# Mutations in a nanobody designed against CyaY

The target was the iron donor protein CyaY from a Rickettsiales bacterium: MSSNFLDLANKTLNEIVILLSEFDDEKFEIDFIDNNLNIEFDNGKLFIISIHEPTSQLWLSSPISGAHHFHQVLKDDLSSWQSTRNKEINLFNIIKTEIKKEINEP

The starting binder was a 124-residue nanobody (VHH): DVQLVESGGGLVHPGGSLRLSCAASGRTSSISRMGWFRQAPGKDREFVAAILMRRDFTYYADSVQGRFTISRDNDKNSVYLQMNSLKPEDTAVYYCAATTGSSLGVGVRYFDYWGRGTQVTVSS

Predicted starting complex, target first:
């Protein structure tokens, strides 16, 4: 029973939605379809953040950097989602950086 | 058209609770999300909470996370805001809002329909 994971994952998606509200959102739309948080830009580029219950991970599909899998490294730290493949990559930081970069594309 | 009517506002002491209600009427089948905003005197209207009407996905402003809970009726287009552990800074006019758009954006520009508001005052 991974109810603790689902609770933390949902709170993390909440925080991502609020984080994204700080950007100029006339260039992208956020929706939630089939348990995926989708961020779609006017040029058709699509970021997808998915809850992957079998591995207790959050997955990111980025049009800039590709696929990322995140696991929580500190059980009591809501913001501790770290890439399973690169310890330098944190979920919130990569979303913030890449969305900001996409907003600023000419 | 959609019409939204809020109720449940009032005066309460710090630490108290209130439950706001919003009843939607009219062409409600196209509403994709409903939510709550608030406006304190001299400040801009700010996002409080929202709920998707087709599933139980909710999201909240950081200032109310863990204290407020948005919910909806299964059979009607009514939403509720349970406000616990109220603080003086929660004092504001609270507005019910609704949209037919698919965006989860929290700005006022994303919401098409607005109620007239209900006053919440938290004071000792």
């Amino acid at each position: 029973m991974s109810s603790n994971f689902l609770d933390l994952a949902n709170k993390t998606l909440n925080e991502i939605v609020i984080l994204l509200s700080e950007f100029d959102d006339e260039k992208f739309e956020i929706d939630f379809i089939d348990n995926n948080l989708n961020i779609e830009f006017d040029n058709g580029k699509l970021f997808i953040i998915s809850i992957h219950e079998p591995t207790s991970q959050l997955w990111l599909s980025s049009p800039i950097s590709g696929a990322h899998h995140f696991h929580q490294v500190l059980k009591d730290d809501l913001s501790s989602w770290q890439s399973t493949r690169n310890k330098e990559i944190n979920l919130f930081n990569i979303i913030k950086t890449e969305i900001k970069k996409e907003i600023n594309e000419p | 058209d959609v019409q939204l009517v809020e109720s449940g506002g009032g005066l309460v002491h710090p630490g108290g609770s209130l439950r706001l209600s919003c009843a939607a009427s009219g062409r409600t089948s196209s509403i994709s999300r409903m939510g709550w905003f608030r406006q304190a005197p001299g400040k801009d209207r700010e996002f409080v909470a929202a709920i998707l009407m087709r599933r139980d996905f909710t999201y909240y402003a950081d200032s109310v996370q863990g204290r407020f809970t948005i919910s909806r009726d299964n059979d009607k287009n009514s939403v509720y805001l349970q406000m616990n552990s109220l603080k003086p800074e929660d004092t504001a006019v609270y507005y019910c809002a609704a949209t037919t758009g698919s965006s989860l954006g929290v700005g006022v520009r994303y919401f098409d329909y607005w109620g007239r508001g209900t006053q919440v005052t938290v004071s000792s």

The site on the target comprised helical residues (N10, K11, L13, N14, V17, I18, L20, S21), strand residues (F28 to I33, L37) and loop residues (F23, D25, E26, D34). It thus combined hydrophobic side chains, strand backbone and several acidic groups. All structures and effects described here are computational predictions, and none was tested in the laboratory.

Each mutant was compared with the baseline, the best design up to that point. The first baseline was the starting nanobody, which could not be placed reliably on the target. Mutations always refer to the binder, whose residues are numbered sequentially rather than by an antibody scheme.

## S32Y

S32Y, in CDR1, left computed binding essentially unchanged. Tyrosine supplied an aromatic ring in place of a small polar side chain, but the binder's position remained uncertain, so no contacts could be compared. The starting design stayed the baseline.

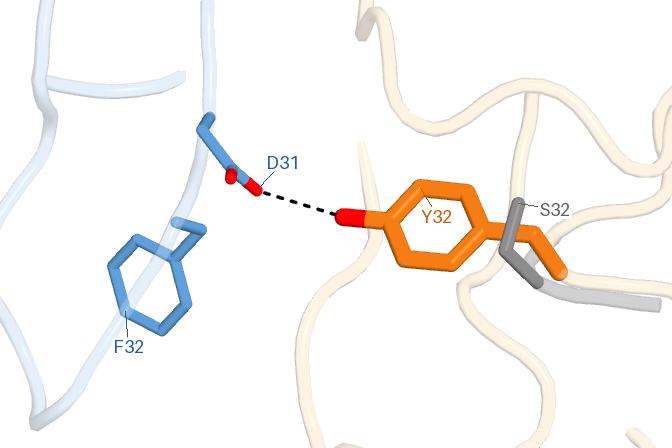
S32Y near target D31 and F32, with the old side chain in gray, the new one in orange and target residues in blue. Throughout, dashed lines are the polar contacts of just the one model drawn; the text counts only contacts that most of the models share.

## R55H, S102Y, R109K and Y110N

Combining R55H in CDR2 with S102Y, R109K and Y110N in CDR3 was expected to reduce affinity. Neither this mutant nor the baseline had a dependable binding mode, so contacts offered no explanation. The mutations were dropped.

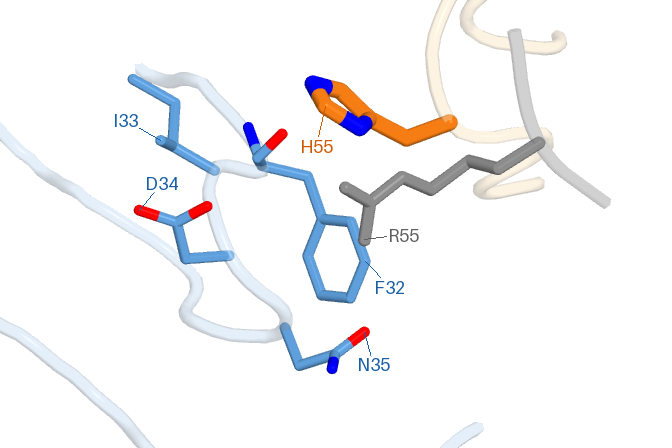
R55H with target F32, I33, D34 and N35.

## V106I

The predicted effect of V106I, in CDR3, was positive. The nanobody now adopted a defined position, with I106 resting against I18 and S21 of the target helix. Isoleucine is one carbon larger than valine, and the added reach probably improved the hydrophobic fit against I18. This mutant became the baseline.

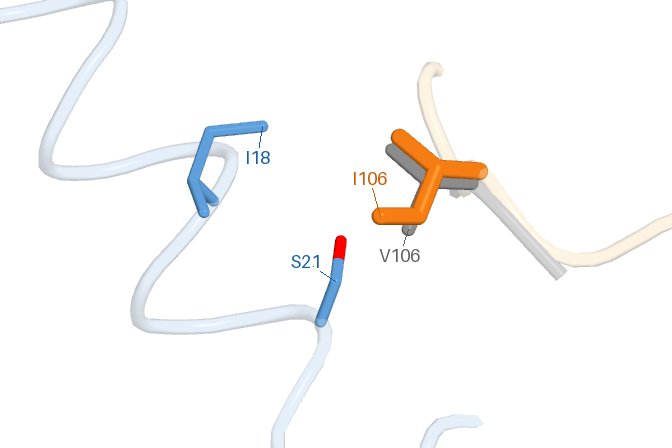
V106I with target I18 and S21.

## Y59K and I106D

With Y59K in CDR2 and I106D in CDR3, computed binding went down sharply. In the baseline, Y59 lay against target N14 and V17, and I106 against target I18 and S21. The mutant had no reliable placement. Both mutations put a charge beside a hydrophobic helix residue, where shedding water would be costly, but their effects could not be separated. Neither was kept.

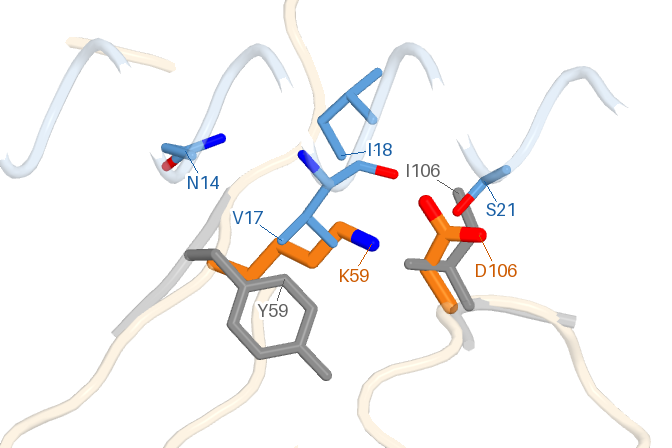
Y59K and I106D, superimposed on the baseline pose, with target N14, V17, I18 and S21.

## L104Y

The CDR3 mutant L104Y was expected to be a much weaker binder. L104 had nestled against target V17, I30 and D31, and its backbone formed a hydrogen bond with the backbone of I30. With tyrosine, the binding mode became uncertain. A long, rigid ring with a polar tip may have fitted poorly in this space between helix and strand. Leucine was retained.

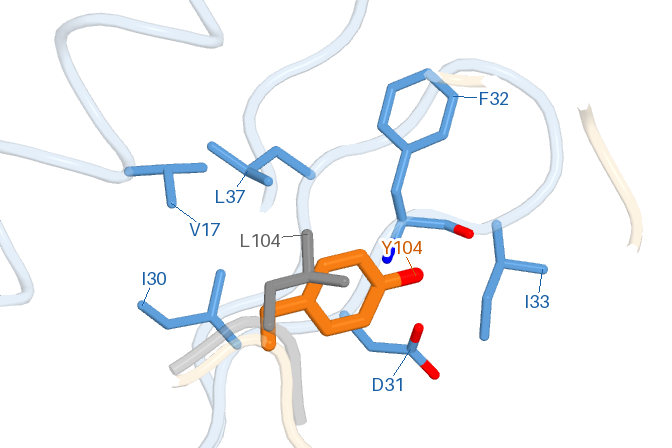
L104Y, overlaid on the baseline pose, with target V17, I30 to I33 and L37.

## F57W, S102G, S103L and L104F

F57W in CDR2, together with S102G, S103L and L104F in CDR3, had a strongly negative predicted effect. In the baseline, F57 covered target L13, V17 and F32, while S102 to L104 ran along target E29 to D31, with S102 only grazing the strand. The mutant could no longer be positioned with confidence. Enlarging several interface residues at once may have crowded the surface, though no single mutation could be blamed. The baseline stood.

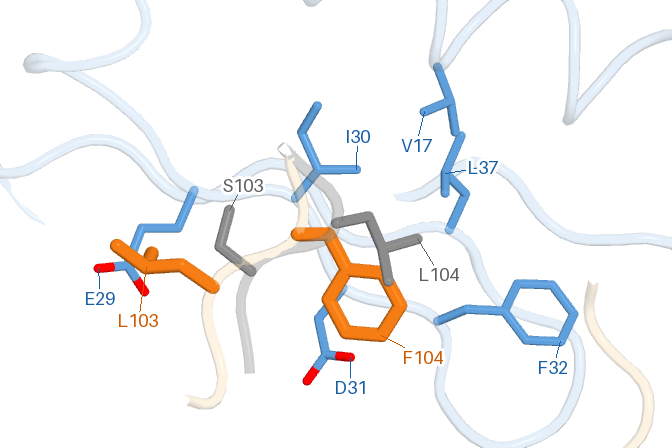
L104F and S103L, superimposed on the baseline pose, with target V17, E29 to F32 and L37.

## R55E

R55E, in CDR2, was expected to enhance affinity. Arginine had hydrogen-bonded to the backbone of target F32 and touched I33. Glutamate lay against both residues and bonded instead to the backbone of target D34. Elsewhere, binder Q65 gained a hydrogen bond to target N14, and binder S103 gained one to target E29.

Charge alone would have argued against this mutation, since it placed an acid near D34. The closer fit along the strand and the new bonds may have outweighed that repulsion. R55E was carried forward.

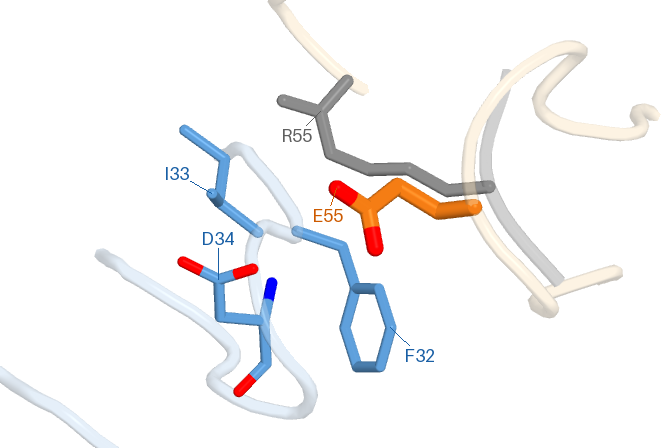
R55E with target F32, I33 and D34.

## L104F and Y110R

Computed binding fell steeply for the CDR3 pair L104F and Y110R. F104 preserved the contacts of leucine, including the backbone bond to target I30, and also reached target F32. At position 110, the tyrosine's hydrogen bond to target D25 gave way to a salt bridge between arginine and target E29. These contacts looked favorable and did not account for the decline. Both mutations were discarded.

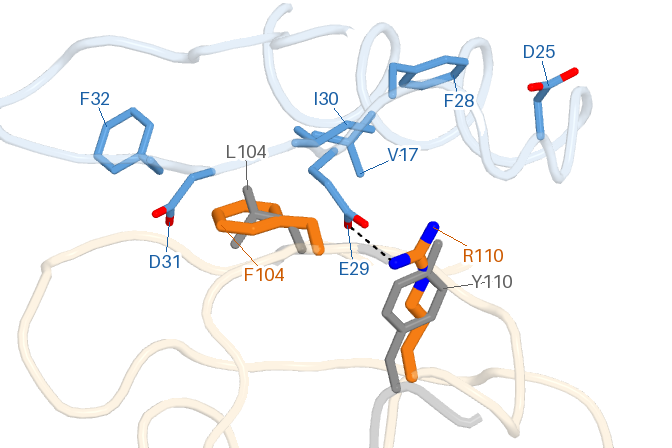
L104F and Y110R with target V17, D25 and F28 to F32.

## E55L, F57W, Y59L and L104K

A mutant carrying E55L, F57W and Y59L in CDR2 and L104K in CDR3 was expected to bind far more weakly. It lacked a well-defined binding mode. Leucine at 55 could not reproduce the glutamate's hydrogen bond to the backbone of target D34, and both aromatic residues facing the target helix were altered. Lysine at 104 also brought a charge to the position next to target V17 and I30. Any of these could have contributed, and none was adopted.

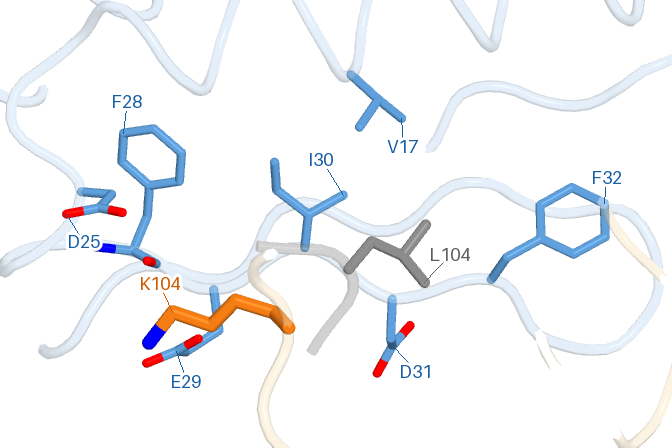
L104K, laid over the baseline pose, with target V17, D25 and F28 to F32.

## D56R and T58S

For D56R and T58S, both in CDR2, computed binding went up. Before and after mutation, residue 56 only brushed target F32, and residue 58 only brushed target N14. The hydrogen bond from binder Q65 to N14 was lost, so direct contacts did not explain the gain. Replacing an acid with a base may have suited the acidic site at longer range, but this was not tested apart from T58S. Both mutations entered the baseline.

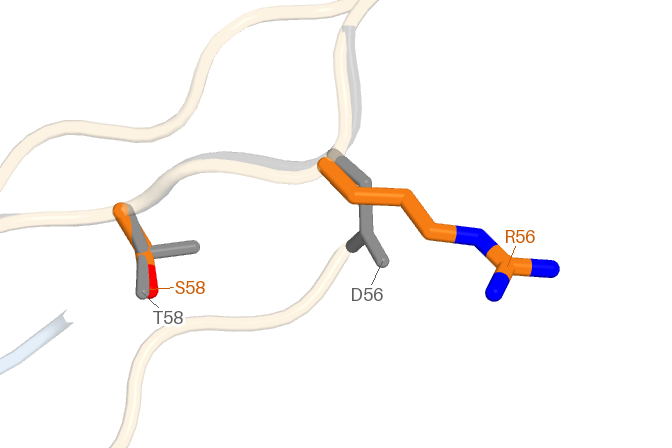
T58S and D56R, with no target residue close enough to be drawn.

## L104W

L104W was expected to reduce affinity greatly. The leucine's contacts with target V17, I30 and D31 gave way to an uncertain binding mode. Tryptophan is largely hydrophobic, so its size and shape were the likelier problem, as they may have been for tyrosine. The baseline was unchanged.

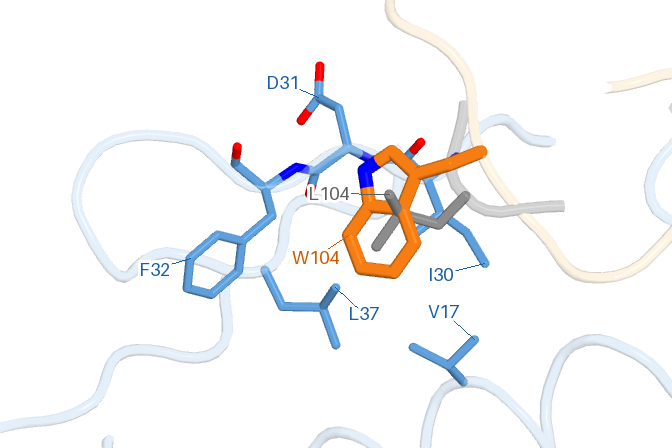
L104W with target V17, I30, D31, F32 and L37.

## F57L and L104F

The predicted effect of F57L with L104F was strongly negative. This pair swapped the residue types at two hydrophobic positions, removing the ring that lay on target L13 and F32 and adding one beside target V17 and I30. No trustworthy placement resulted. Because overall composition was unchanged, the shape of each side chain appeared to matter. The swap was not retained.

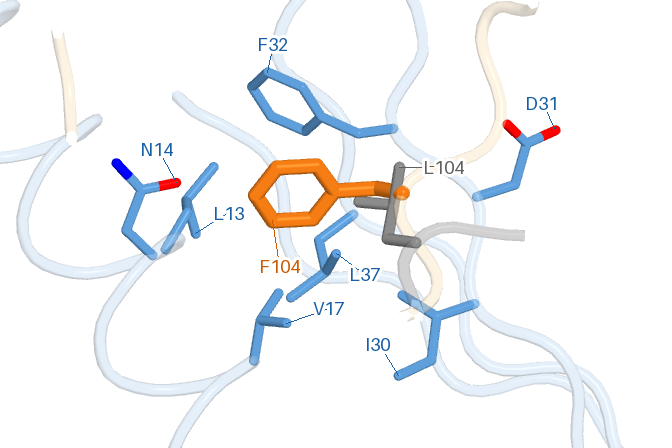
L104F with target L13, N14, V17, I30 to F32 and L37.

## S32Y, T99A, S103N and G105R

S32Y in CDR1, combined with T99A, S103N and G105R in CDR3, was expected to give a stronger binder. G105 had made no lasting contact, whereas R105 lay against target F28 and hydrogen-bonded to the backbone of F23, D25 and F28. Arginine is well suited to such a loop, because its guanidinium group can donate to several carbonyls at once.

N103 gave up the serine's hydrogen bond to target E29 but stayed against that residue and bonded to the backbone of target I30. Binder Y32 reached the backbone of target F32 with a hydrogen bond that serine had not made, and framework F47 came into contact with target I18. Residue 99 had no persistent contact in either form.

S32Y alone had been neutral in the starting design, so any benefit may have depended on its context. The gain could not be assigned to one mutation, and all four were carried forward.

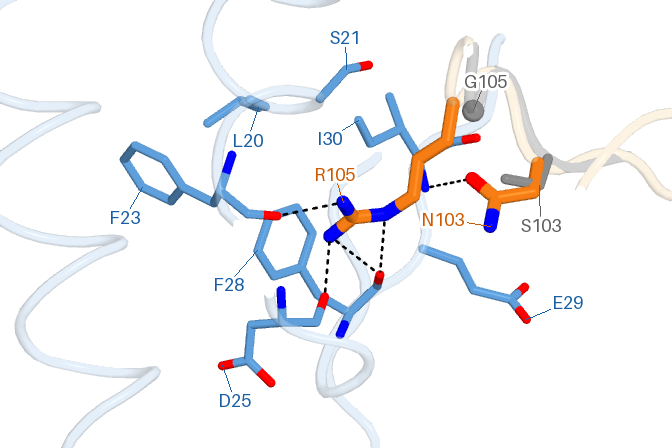
G105R and S103N with target L20, S21, F23, D25 and F28 to I30.

## F57G

With F57G, in CDR2, computed binding dropped substantially. The phenylalanine ring had spanned target L13, V17 and F32, and without it the nanobody had no clear placement. Loss of this hydrophobic cover was the likely cause, perhaps compounded by the flexibility of glycine. F57 was kept.

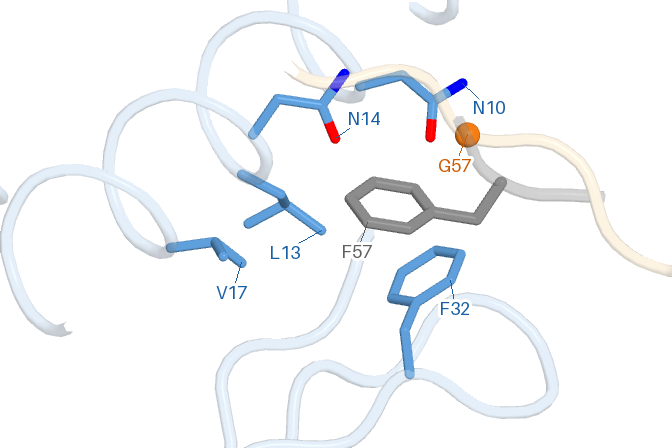
F57G with target N10, L13, N14, V17 and F32.

## R56M, N103W, L104F and R105F

R56M in CDR2, with N103W, L104F and R105F in CDR3, was expected to lower affinity markedly. M56 lost the arginine's marginal contact with target F32. W103 hydrogen-bonded to target E29 but not to the I30 backbone, and F104 extended to target F32 and L37 while losing its own backbone bond to I30. F105 touched target S21, D25, F28 and I30 but could not replace the arginine's hydrogen bonds.

The binder's Y32 bond and F47 contact also disappeared, and binder D62 came near the like-charged target E15. Added aromatic surface apparently failed to compensate for the lost bonds to the target backbone. The baseline remained in place.

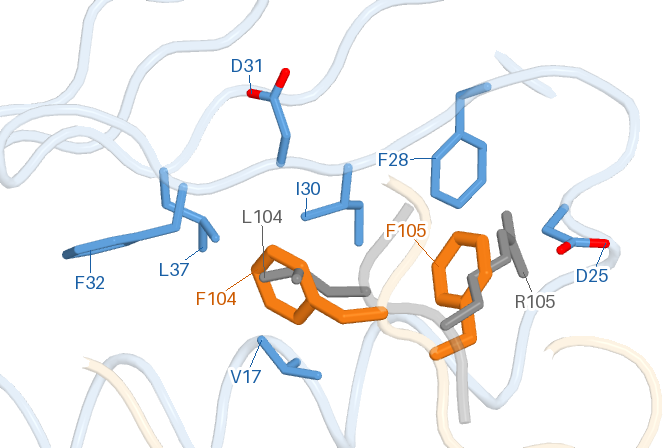
R105F and L104F with target V17, D25, F28, I30 to F32 and L37.

## F57P and L104Y

The combination of F57P and L104Y had a large negative predicted effect. The binding mode became unresolved, leaving no evidence of the former hydrophobic contacts around target V17. Proline lacks the reach of phenylalanine and constrains the backbone, but L104Y alone had already been highly unfavorable, so the share due to F57P was unknown. Neither mutation was kept.

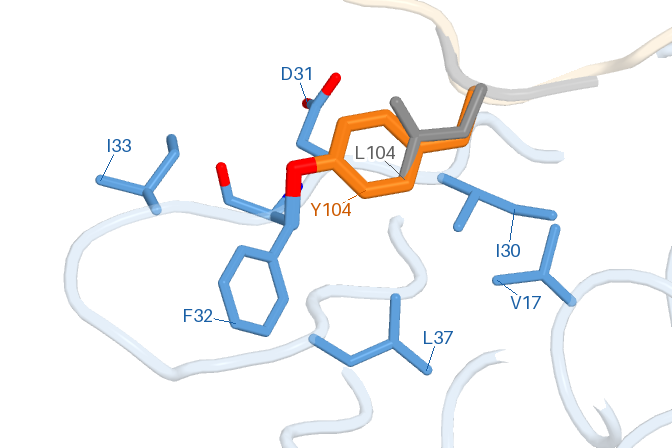
L104Y with target V17, I30 to I33 and L37.

## L104F

On its own, L104F was expected to produce a much weaker binder. The ring retained contact with target V17, I30 and D31 and added F32 and L37, but the backbone hydrogen bond to I30 was lost. So were the bond from binder Y32 to target F32 and the contact of binder F47 with target I18.

The larger residue may have displaced the surrounding interface. Loss of the I30 bond was probably not the whole explanation, since the L104F and Y110R mutant had kept it and also fared poorly. Leucine stayed in the baseline.

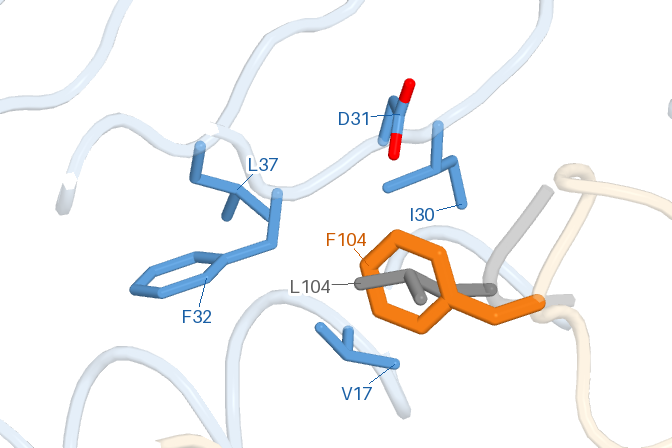
L104F with target V17, I30, D31, F32 and L37.

## Y59A

Y59A, in CDR2, sent computed binding sharply down. Tyrosine had rested on target N14 and V17, whereas alanine made only glancing contact with N14. Binder L104 gained a contact with target F32, which apparently did not offset the uncovered helix surface. The mutation was not adopted.

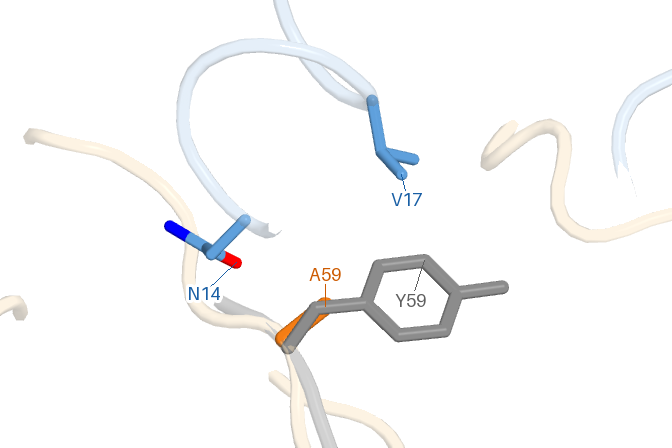
Y59A with target N14 and V17.

## Final design

The best design overall carried S32Y, R55E, D56R, T58S, T99A, S103N, G105R and V106I. It was expected to be a much stronger binder than the starting nanobody, and its interface was predicted with confidence.

Its sequence was: DVQLVESGGGLVHPGGSLRLSCAASGRTSSIYRMGWFRQAPGKDREFVAAILMRERFSYYADSVQGRFTISRDNDKNSVYLQMNSLKPEDTAVYYCAAATGSNLRIGVRYFDYWGRGTQVTVSS

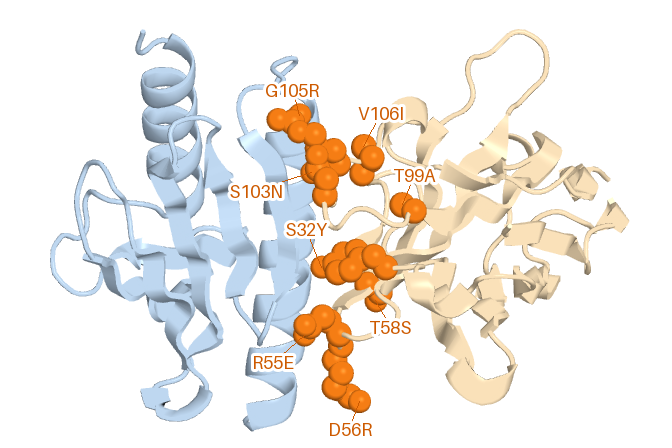
The final complex, with the target in pale blue, the binder in pale orange and side chains that differ from the start as orange spheres.

## What the predictions favored for this target

The predictions favored closely fitted hydrophobic side chains over the target helix and adjacent strand. Binder F57 covered target L13, V17 and F32, and Y59 covered target N14 and V17. Removing either ring alone was very costly. Isoleucine was preferred to valine at position 106, beside target I18 and S21. Position 104 favored leucine, as every mutant with phenylalanine, tyrosine, tryptophan or lysine there was expected to be far weaker. Binder F47 and L52 added contacts with target I18 and F32, respectively.

Around this core, the favored design bonded mainly to the target's backbone: Y32 to F32, E55 to D34, N103 and the L104 main chain to I30, and R105 to F23, D25 and F28. The binder's Y60 main chain also bonded to target N14, and binder R109 formed a salt bridge with target E26. Of these polar residues, only E55 showed a predicted benefit when introduced alone, and its proximity to D34 suggested that local fit could outweigh charge.

The predictions argued against aromatic bulk at 104 and small residues at 57 or 59. Less directly, they argued against charges at the hydrophobic positions and against trading backbone hydrogen bonds for more aromatic contact.